# An antibody Fv against a Coprococcus acetyltransferase

The starting design is an antibody Fv that sits against the C-terminal portion of its target, a GNAT family acetyltransferase from Coprococcus. Every structure and binding outcome here is a computed prediction, with no laboratory measurement behind it. Residues are numbered sequentially along each chain, not by an antibody scheme.

Target sequence: MITSDDILSLNFYNYGNPFTGSYQGMRYRIIKQKEAKDEEGNILKEEGLLAVIWPEPFAYEKTQDALKTTQLFPFSEEGKAQVIEWLNASWEKGIYKNETI

Starting design: VH: EVQLVQSGAEVKKPGASVKVSCKASGYLNIFDARHWVRQAPGQGLEWIGGIRPYIGRIKYRQKFQGRVTMTADTSTSTVYMELSSLRSEDTAVYYCAREAAKYGRDPSIYGLDVWGQGTLVTVSS VL: DVQVTQSPSSLSASVGDRVTITCRSSQSLLLLTGDNALSWYLHKPGKAPQLLIYEASNRLSGVPDRFSGSGSGTDFTLTISSLQPEDFATYYCMQHYKVPLTFGQGTKVEIK

Backbone model:
Amino acid sequence: MITSDDILSLNFYNYGNPFTGSYQGMRYRIIKQKEAKDEEGNILKEEGLLAVIWPEPFAYEKTQDALKTTQLFPFSEEGKAQVIEWLNASWEKGIYKNETI
Amino acid sequence: EVQLVQSGAEVKKPGASVKVSCKASGYLNIFDARHWVRQAPGQGLEWIGGIRPYIGRIKYRQKFQGRVTMTADTSTSTVYMELSSLRSEDTAVYYCAREAAKYGRDPSIYGLDVWGQGTLVTVSS
Amino acid sequence: DVQVTQSPSSLSASVGDRVTITCRSSQSLLLLTGDNALSWYLHKPGKAPQLLIYEASNRLSGVPDRFSGSGSGTDFTLTISSLQPEDFATYYCMQHYKVPLTFGQGTKVEIK
């Protein structure tokens, strides 16, 4: 299973670096999403941990967007725990699990 | 309502190959998997392998590895199973069956809910 | 590979009887979701198999409520509460925990 040891600390993400991993047929990418506003102050993007999953075998950039599933979580230790839970549930319930087809 | 329609019965000699088709009608979920299961005379059900065409994943039972090839034509919702180097013990009814996926990230139901009518393959000298 | 073993191999019963078939797995089929990756099928000669029960206990839509599934982990049961004439068939369990997907040996239910 994916554990807290498999995904990096919040400090890593604060620097804007993405982290990409895989678990038995499922690829995933975690990055900090920065808050973004338009010229009028309306929020266009919320801050958080942006997690993306998709099936093997291709890298994020080579995988069709239709194959990607995305979820935003709070940028906090609680949000990090929620990412882990979501990754494991998605693997168990989803079409990505390579222990089956 | 989803239905699976398989190609007709085949008679083959030992050493030949057979290719069985399985076309879905009413098929709405591109994430569904198709599985192949056979039953030889007097025997139980045996899983051969399966394919999930949209993500390109294919798995075969070890004993068929090297003799079986599964392909898909997503434009016609059709999958194919080709079994080569046929022998008399390959005589069986071959079924295709669907594993439903509800939506992309929605879970599979962990079961084979729709079955084709079966294709009898007879291998005789 | 995960093996599943059914018991009994065959049985004779009369219309109206309660029938119980067991399926035992060589390893746990319990998923992290709390569901079990086990399904039950009915198979009659000359016809395709039919799914009855998925995820150990969920009856497929259209399956009569006399069919029920129970169990978790390694031990599973299919019960037919009152056998009907159309229920004389061979029954299979199948594990869907990991490939290769494997069926039990089958249980033939015959008229007494």
């Amino acid at each position: 299973m994916i554990t807290s040891d498999d995904i990096l600390s919040l400090n890593f993400y604060n620097y804007g670096n993405p982290f990409t991993g895989s678990y038995q047929g499922m690829r995933y990418r975690i990055i900090k999403q920065k808050e973004a506003k338009d010229e009028e102050g309306n929020i266009l993007k919320e801050e958080g941990l942006l997690a993306v999953i998709w099936p093997e075998p291709f890298a994020y950039e080579k995988t069709q967007d239709a194959l990607k599933t995305t979820q935003l979580f709070p940028f906090s230790e609680e949000g990090k725990a929620q990412v882990i839970e979501w990754l494991n549930a998605s693997w168990e319930k989803g079409i990505y699990k390579n222990e089956t087809i | 309502e989803v239905q699976l329609v398989q190609s007709g019965a085949e008679v083959k000699k030992p050493g030949a190959s057979v290719k069985v088709s399985c076309k879905a009608s009413g098929y709405l979920n591109i994430f569904d998997a198709r599985h192949w299961v056979r039953q030889a005379p007097g025997q139980g059900l045996e899983w051969i392998g399966g394919i999930r065409p949209y993500i390109g994943r294919i798995k075969y039972r070890q004993k068929f590895q090297g003799r079986v090839t599964m392909t898909a034509d997503t434009s016609t919702s059709t999958v194919y199973m080709e079994l080569s180097s046929l022998r008399s013990e390959d005589t069986a009814v071959y079924y295709c069956a669907r594993e439903a996926a509800k939506y992309g990230r929605d879970p599979s139901i962990y079961g084979l809910d729709v079955w084709g009518q079966g294709t009898l393959v007879t291998v005789s000298s | 590979d995960v093996q599943v073993t059914q018991s009994p191999s065959s049985l004779s019963a009369s219309v109206g009887d309660r029938v119980t078939i067991t399926c035992r797995s060589s390893q746990s089929l319990l998923l992290l979701t709390g569901d079990n990756a086990l399904s039950w099928y009915l198979h009659k000669p000359g016809k395709a198999p039919q799914l009855l029960i998925y995820e150990a206990s969920n009856r497929l839509s259209g399956v009569p409520d006399r069919f029920s599934g129970s169990g978790s982990g390694t031990d599973f049961t299919l019960t037919i509460s009152s056998l009907q004439p159309e229920d004389f068939a061979t029954y299979y369990c199948m594990q869907h925990y990991k490939v290769p997907l494997t069926f039990g040996q089958g249980t033939k239910v015959e008229i007494k």

The heavy chain gathers around the target's I95 and its last residue, I101. Heavy-chain F31, R52 and I55 lie against the former, and H35, R52, R57 and K59 against the latter. Heavy-chain R52, R57 and K59 also hydrogen-bond to the backbone of this target tail, while heavy-chain Y54 covers target A66 and L67. Light-chain L31, L32 and T33 meet the end of a target helix around E92, and light-chain K98 and V99 run beside target E99 and T100.

Each design below is compared with the parent sequence, meaning the best one so far.

## Around the target's tail and the strand at Q71

The first design carries heavy-chain R52K, and the predicted direction for binding is downward. The arginine rests against target I95 and I101 and hydrogen-bonds to the I101 backbone, whereas the lysine cannot be placed reliably. Since the positive charge is retained, the site probably depends on arginine's reach or its flat guanidinium group. R52 stays.

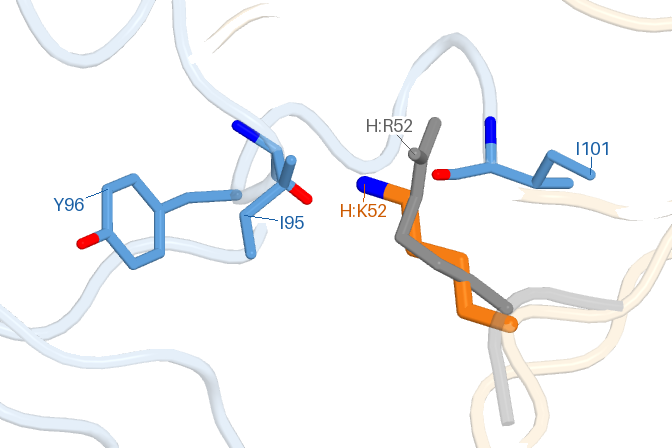
Heavy-chain R52K, overlaid on the parent's pose, with the old side chain in gray, the new one in orange and target I95, Y96 and I101 in blue. In every panel, a dashed line is a polar contact in that particular model; the text follows the consensus of the predictions, so the two can differ.

In terms of predicted binding, heavy-chain R105I leaves the design on par with the parent sequence. This CDR3 arginine only grazes target Q71, and isoleucine settles against it more fully. The closer contact brings no evident advantage, and the mutation is not kept.

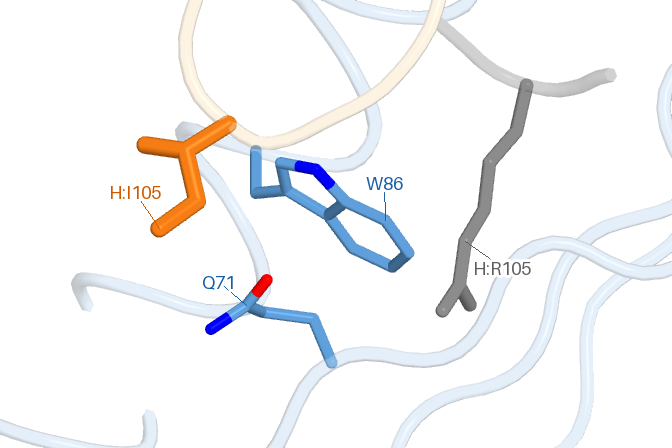
Heavy-chain R105I near target Q71 and W86, with the parent overlaid on the new pose.

Carrying light-chain Y97A, the Fv is expected to attach less firmly. The tyrosine, in CDR3, makes only glancing contact with target K97, E99 and T100, and the alanine's placement is uncertain. Such light contacts hardly explain the loss, although the ring may help support its own loop. The tyrosine is retained.

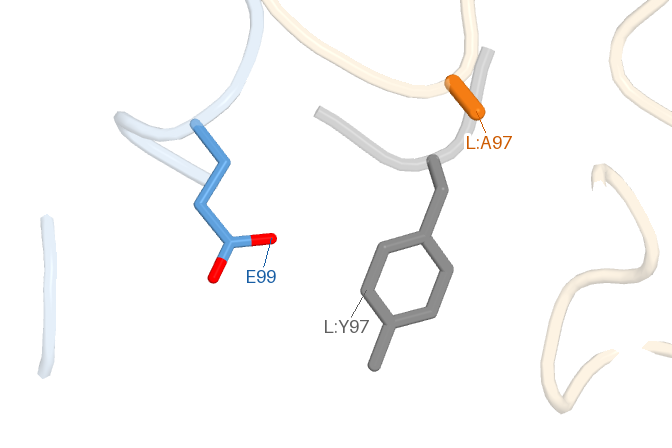
Light-chain Y97A, shown with target E99.

Heavy-chain H35L makes essentially no difference to computed binding. Histidine and leucine both lie against target I101 from this CDR1 position, and heavy-chain K102 picks up a contact with target K93. Either side chain seems able to line the space around the terminal isoleucine. The parent sequence is unchanged.

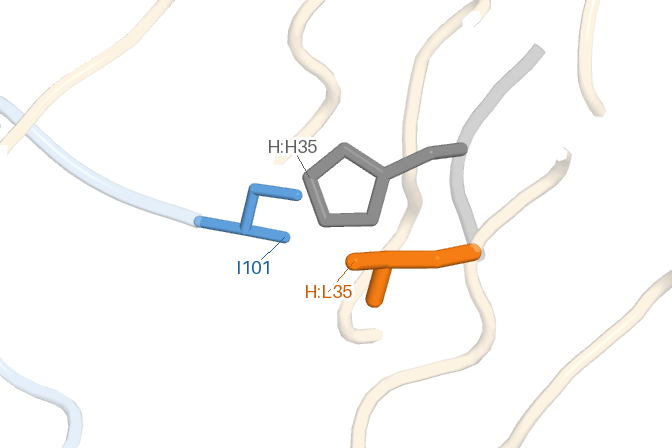
Heavy-chain H35L beside target I101.

## Light-chain CDR1 and the end of the helix

Once light-chain A37R is made, the Fv is predicted to grip the target more tightly than the parent sequence does. Alanine has no consistent contact, but arginine reaches the backbone of target K93 and hydrogen-bonds to it. Backbone carbonyls at the C-terminal end of a helix often lack partners, which may be why a long, positive donor suits this spot.

The surroundings shift too. Heavy-chain I30, K59 and R105 gain contacts with target L67, T100 and Q71, respectively. Heavy-chain Y54 leaves target L67, light-chain T33 leaves target E92, and light-chain V99 loses its backbone hydrogen bond to target E99. A37R joins the parent sequence.

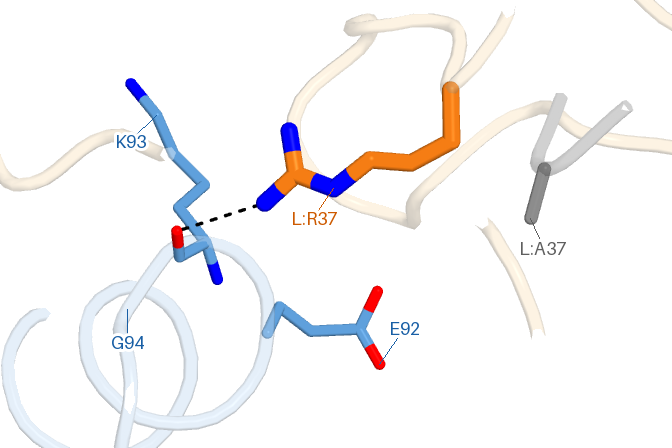
Light-chain A37R with target E92, K93 and G94.

For light-chain L31Y, predicted binding moves sharply downward. Tyrosine touches target E92 and K93 just as leucine does, so the visible differences lie elsewhere. Heavy-chain D106 loses a salt bridge to target K93, heavy-chain R105 leaves target Q71, and heavy-chain P107 shifts from target S90 to K93. Light-chain V99 does recover its backbone bond to target E99. One plausible reading is that the bulky ring disturbs how heavy-chain CDR3 meets the same helix. Leucine stays.

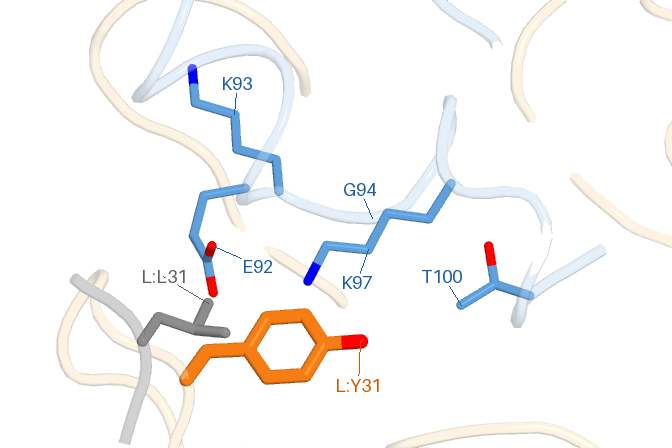
Light-chain L31Y with target E92, K93, G94, K97 and T100.

## The heavy-chain loops

As a binder, the design with heavy-chain R52G is predicted to be far inferior to the parent sequence. Glycine removes the CDR2 side chain that spans target I95 and I101 and bonds to the I101 backbone, and no trustworthy placement emerges for it. Taken with the lysine result, this suggests a need for arginine's particular shape and hydrogen bonding. The mutation is dropped.

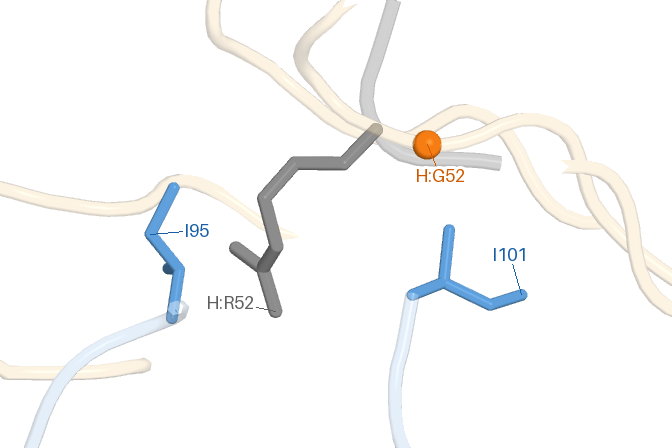
Heavy-chain R52G with target I95 and I101.

With heavy-chain S108D, the modelled Fv attaches less firmly. The CDR3 serine just brushes target K93, and aspartate finds no lasting contact despite being opposite in charge to that lysine. Heavy-chain I30 loses target L67 and light-chain L31 loses target K93, while light-chain V99 gains target I101. A carboxylate without a partner may unsettle the loop, so a nearby opposite charge is no guarantee of a salt bridge. Serine remains.

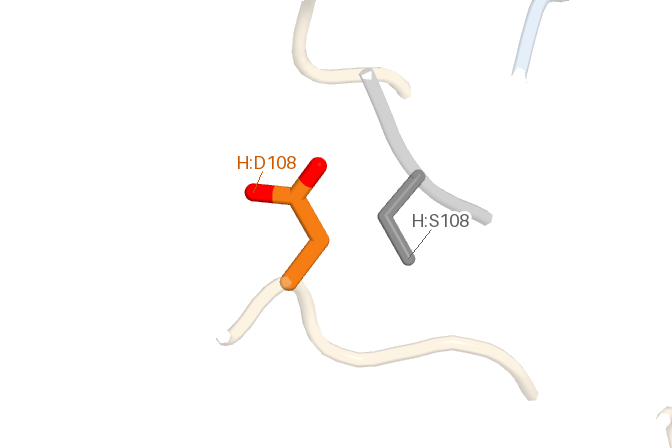
Heavy-chain S108D, with the parent overlaid on the new pose and no target residue near enough to draw.

Heavy-chain P107N makes predicted binding weaker. Proline sits against target S90 in the helix, and asparagine trades that contact for a hydrogen bond to target Y96. Proline also restricts the backbone, so the new bond may fail to repay the lost packing and rigidity in CDR3. The parent sequence keeps its proline.

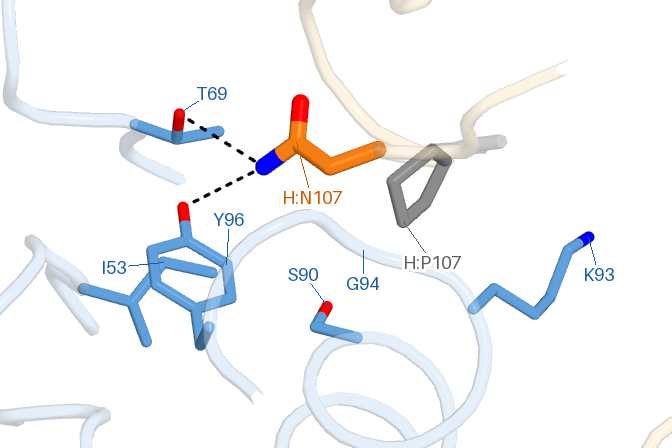
Heavy-chain P107N among target residues including S90, K93 and Y96.

Once heavy-chain F31K is introduced, the Fv is expected to hold the target more tightly than the parent sequence does. Lysine keeps this CDR1 position in contact with target L67 and I95, presumably through the hydrocarbon part of its side chain. The gains appear in heavy-chain CDR3, where the backbones of G104 and P107 hydrogen-bond to target W86 and K93, respectively, and R105 meets target F73. Heavy-chain K59 loses its bond to the backbone of target N98. Replacing a rigid ring with a slimmer, flexible chain may let CDR3 seat more closely. F31K is carried forward.

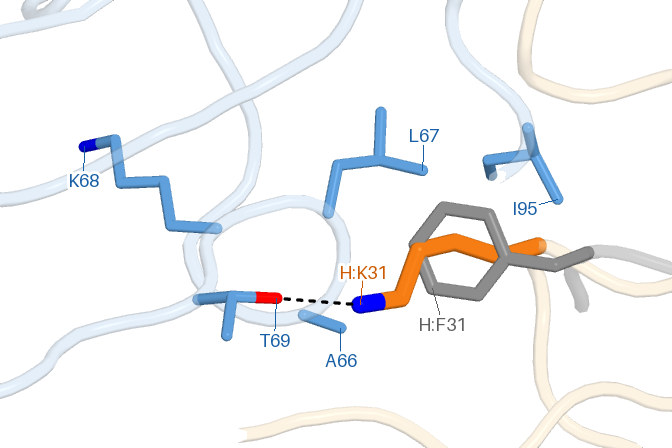
Heavy-chain F31K with target A66, L67, K68, T69 and I95.

## Where both chains meet the tail and helix

The next design carries light-chain L101Y, and predicted binding moves upward. The CDR3 leucine has no persistent target contact. Tyrosine reaches target T100 and I101 and hydrogen-bonds to the I101 backbone, as a long ring tipped with a hydroxyl is well equipped to do. Heavy-chain K59 regains its bond to the target N98 backbone, and light-chain V99 lies against target E99 with their backbone bond restored. The tail appears better held between the two chains, and L101Y enters the parent sequence.

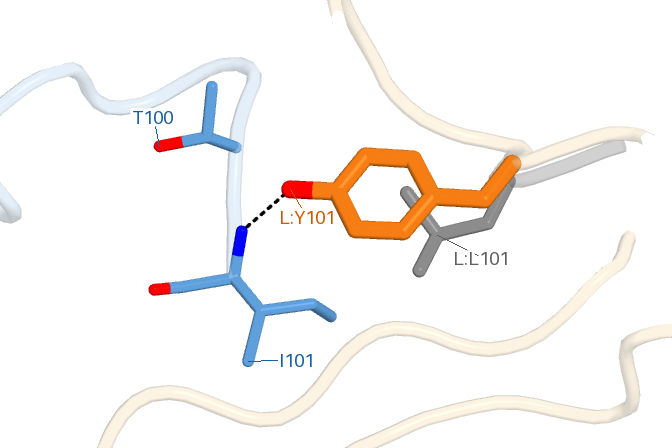
Light-chain L101Y beside target T100 and I101.

In computed binding, heavy-chain I55L is level with the parent sequence. Both isomers contact target P55 and I95 from CDR2, suggesting that this nonpolar patch is indifferent to where the side chain branches. Isoleucine is kept.

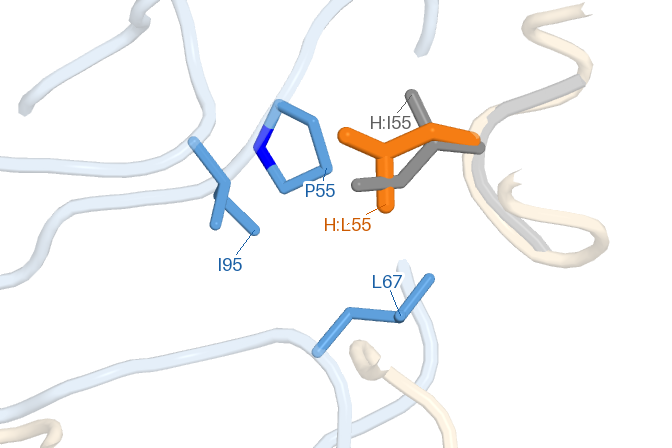
Heavy-chain I55L with target P55, L67 and I95.

Carrying light-chain D35E, the Fv is predicted to attach about as firmly as before. Either acid in this CDR1 position lies against target K93 and forms a salt bridge with it. Elsewhere, heavy-chain K31 switches its hydrogen bond from the target A66 backbone to T69, and the bond to target W86 passes from heavy-chain G104 to R105. Heavy-chain R105 leaves target F73, while heavy-chain I109 gains target I95. These exchanges seem to balance, and aspartate stays.

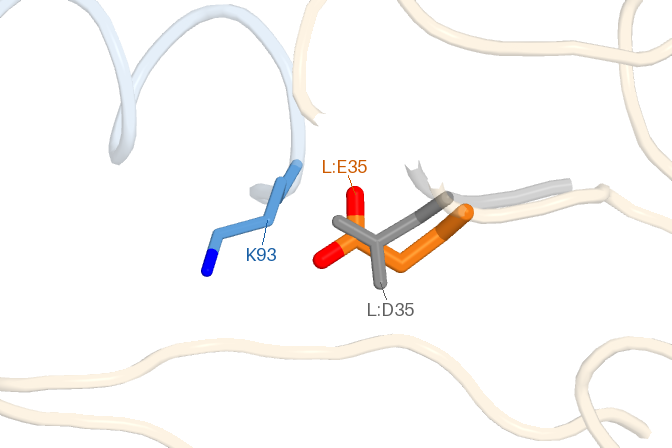
Light-chain D35E beside target K93.

Heavy-chain I51Y makes no appreciable difference to modelled binding. Both side chains at this CDR2 position only skim target I101, so the larger ring apparently adds little to the interface. It is not adopted.

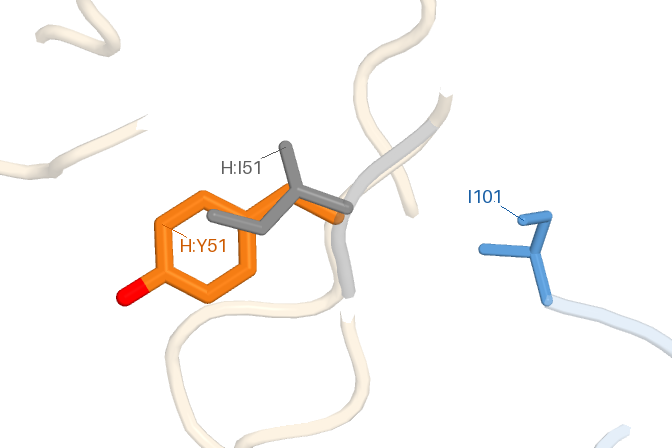
Heavy-chain I51Y, shown with target I101.

Once light-chain L32S is made, the expected grip is about as tight as that of the parent sequence. The CDR1 leucine contacts target E92 and hydrogen-bonds to it through its own backbone. Serine also touches and hydrogen-bonds to that glutamate, so leucine's bulk seems dispensable. The parent sequence stands.

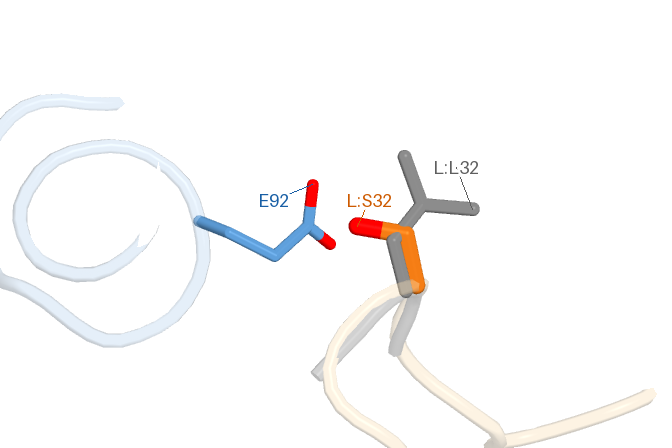
Light-chain L32S beside target E92.

## The interface as a whole

The best design combines heavy-chain F31K with light-chain A37R/L101Y. Its predicted binding is far better than that of the starting design, and its interface is modelled with moderate confidence.

Final design: VH: EVQLVQSGAEVKKPGASVKVSCKASGYLNIKDARHWVRQAPGQGLEWIGGIRPYIGRIKYRQKFQGRVTMTADTSTSTVYMELSSLRSEDTAVYYCAREAAKYGRDPSIYGLDVWGQGTLVTVSS VL: DVQVTQSPSSLSASVGDRVTITCRSSQSLLLLTGDNRLSWYLHKPGKAPQLLIYEASNRLSGVPDRFSGSGSGTDFTLTISSLQPEDFATYYCMQHYKVPYTFGQGTKVEIK

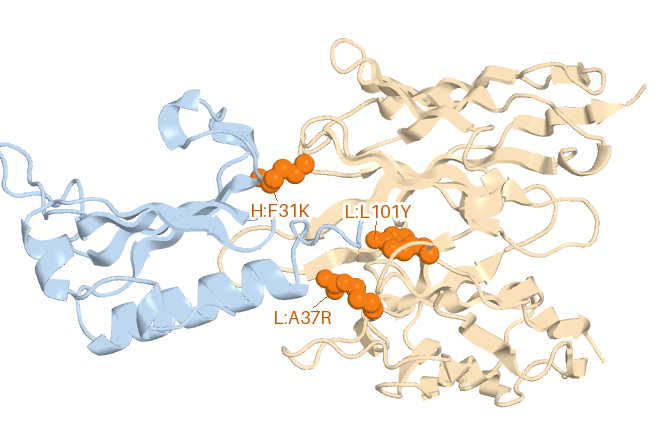
The whole final complex, with the target in pale blue, the Fv in pale orange and the side chains that differ from the start as orange spheres.

The predictions favor a binder that holds both the target's tail and the helix end before it. At the tail, they favor side chains that combine packing with hydrogen bonds to the target backbone, especially arginine at heavy-chain 52 and tyrosine at light-chain 101. Around target K93, they favor arginine at light-chain 37 to reach the backbone, while acids at light-chain 35 and heavy-chain 106 pair with the charge. Proline is preferred to asparagine at heavy-chain 107, and lysine to phenylalanine at heavy-chain 31, beside target L67 and I95.

There is predicted latitude for the substitutions tried at heavy-chain 35, 51, 55 and 105 and light-chain 32, and for either acid at light-chain 35. The changes to avoid, on these predictions, are replacing heavy-chain R52 even with lysine, putting aspartate at heavy-chain 108, trimming light-chain Y97 to alanine, and enlarging light-chain L31 to tyrosine beside the helix.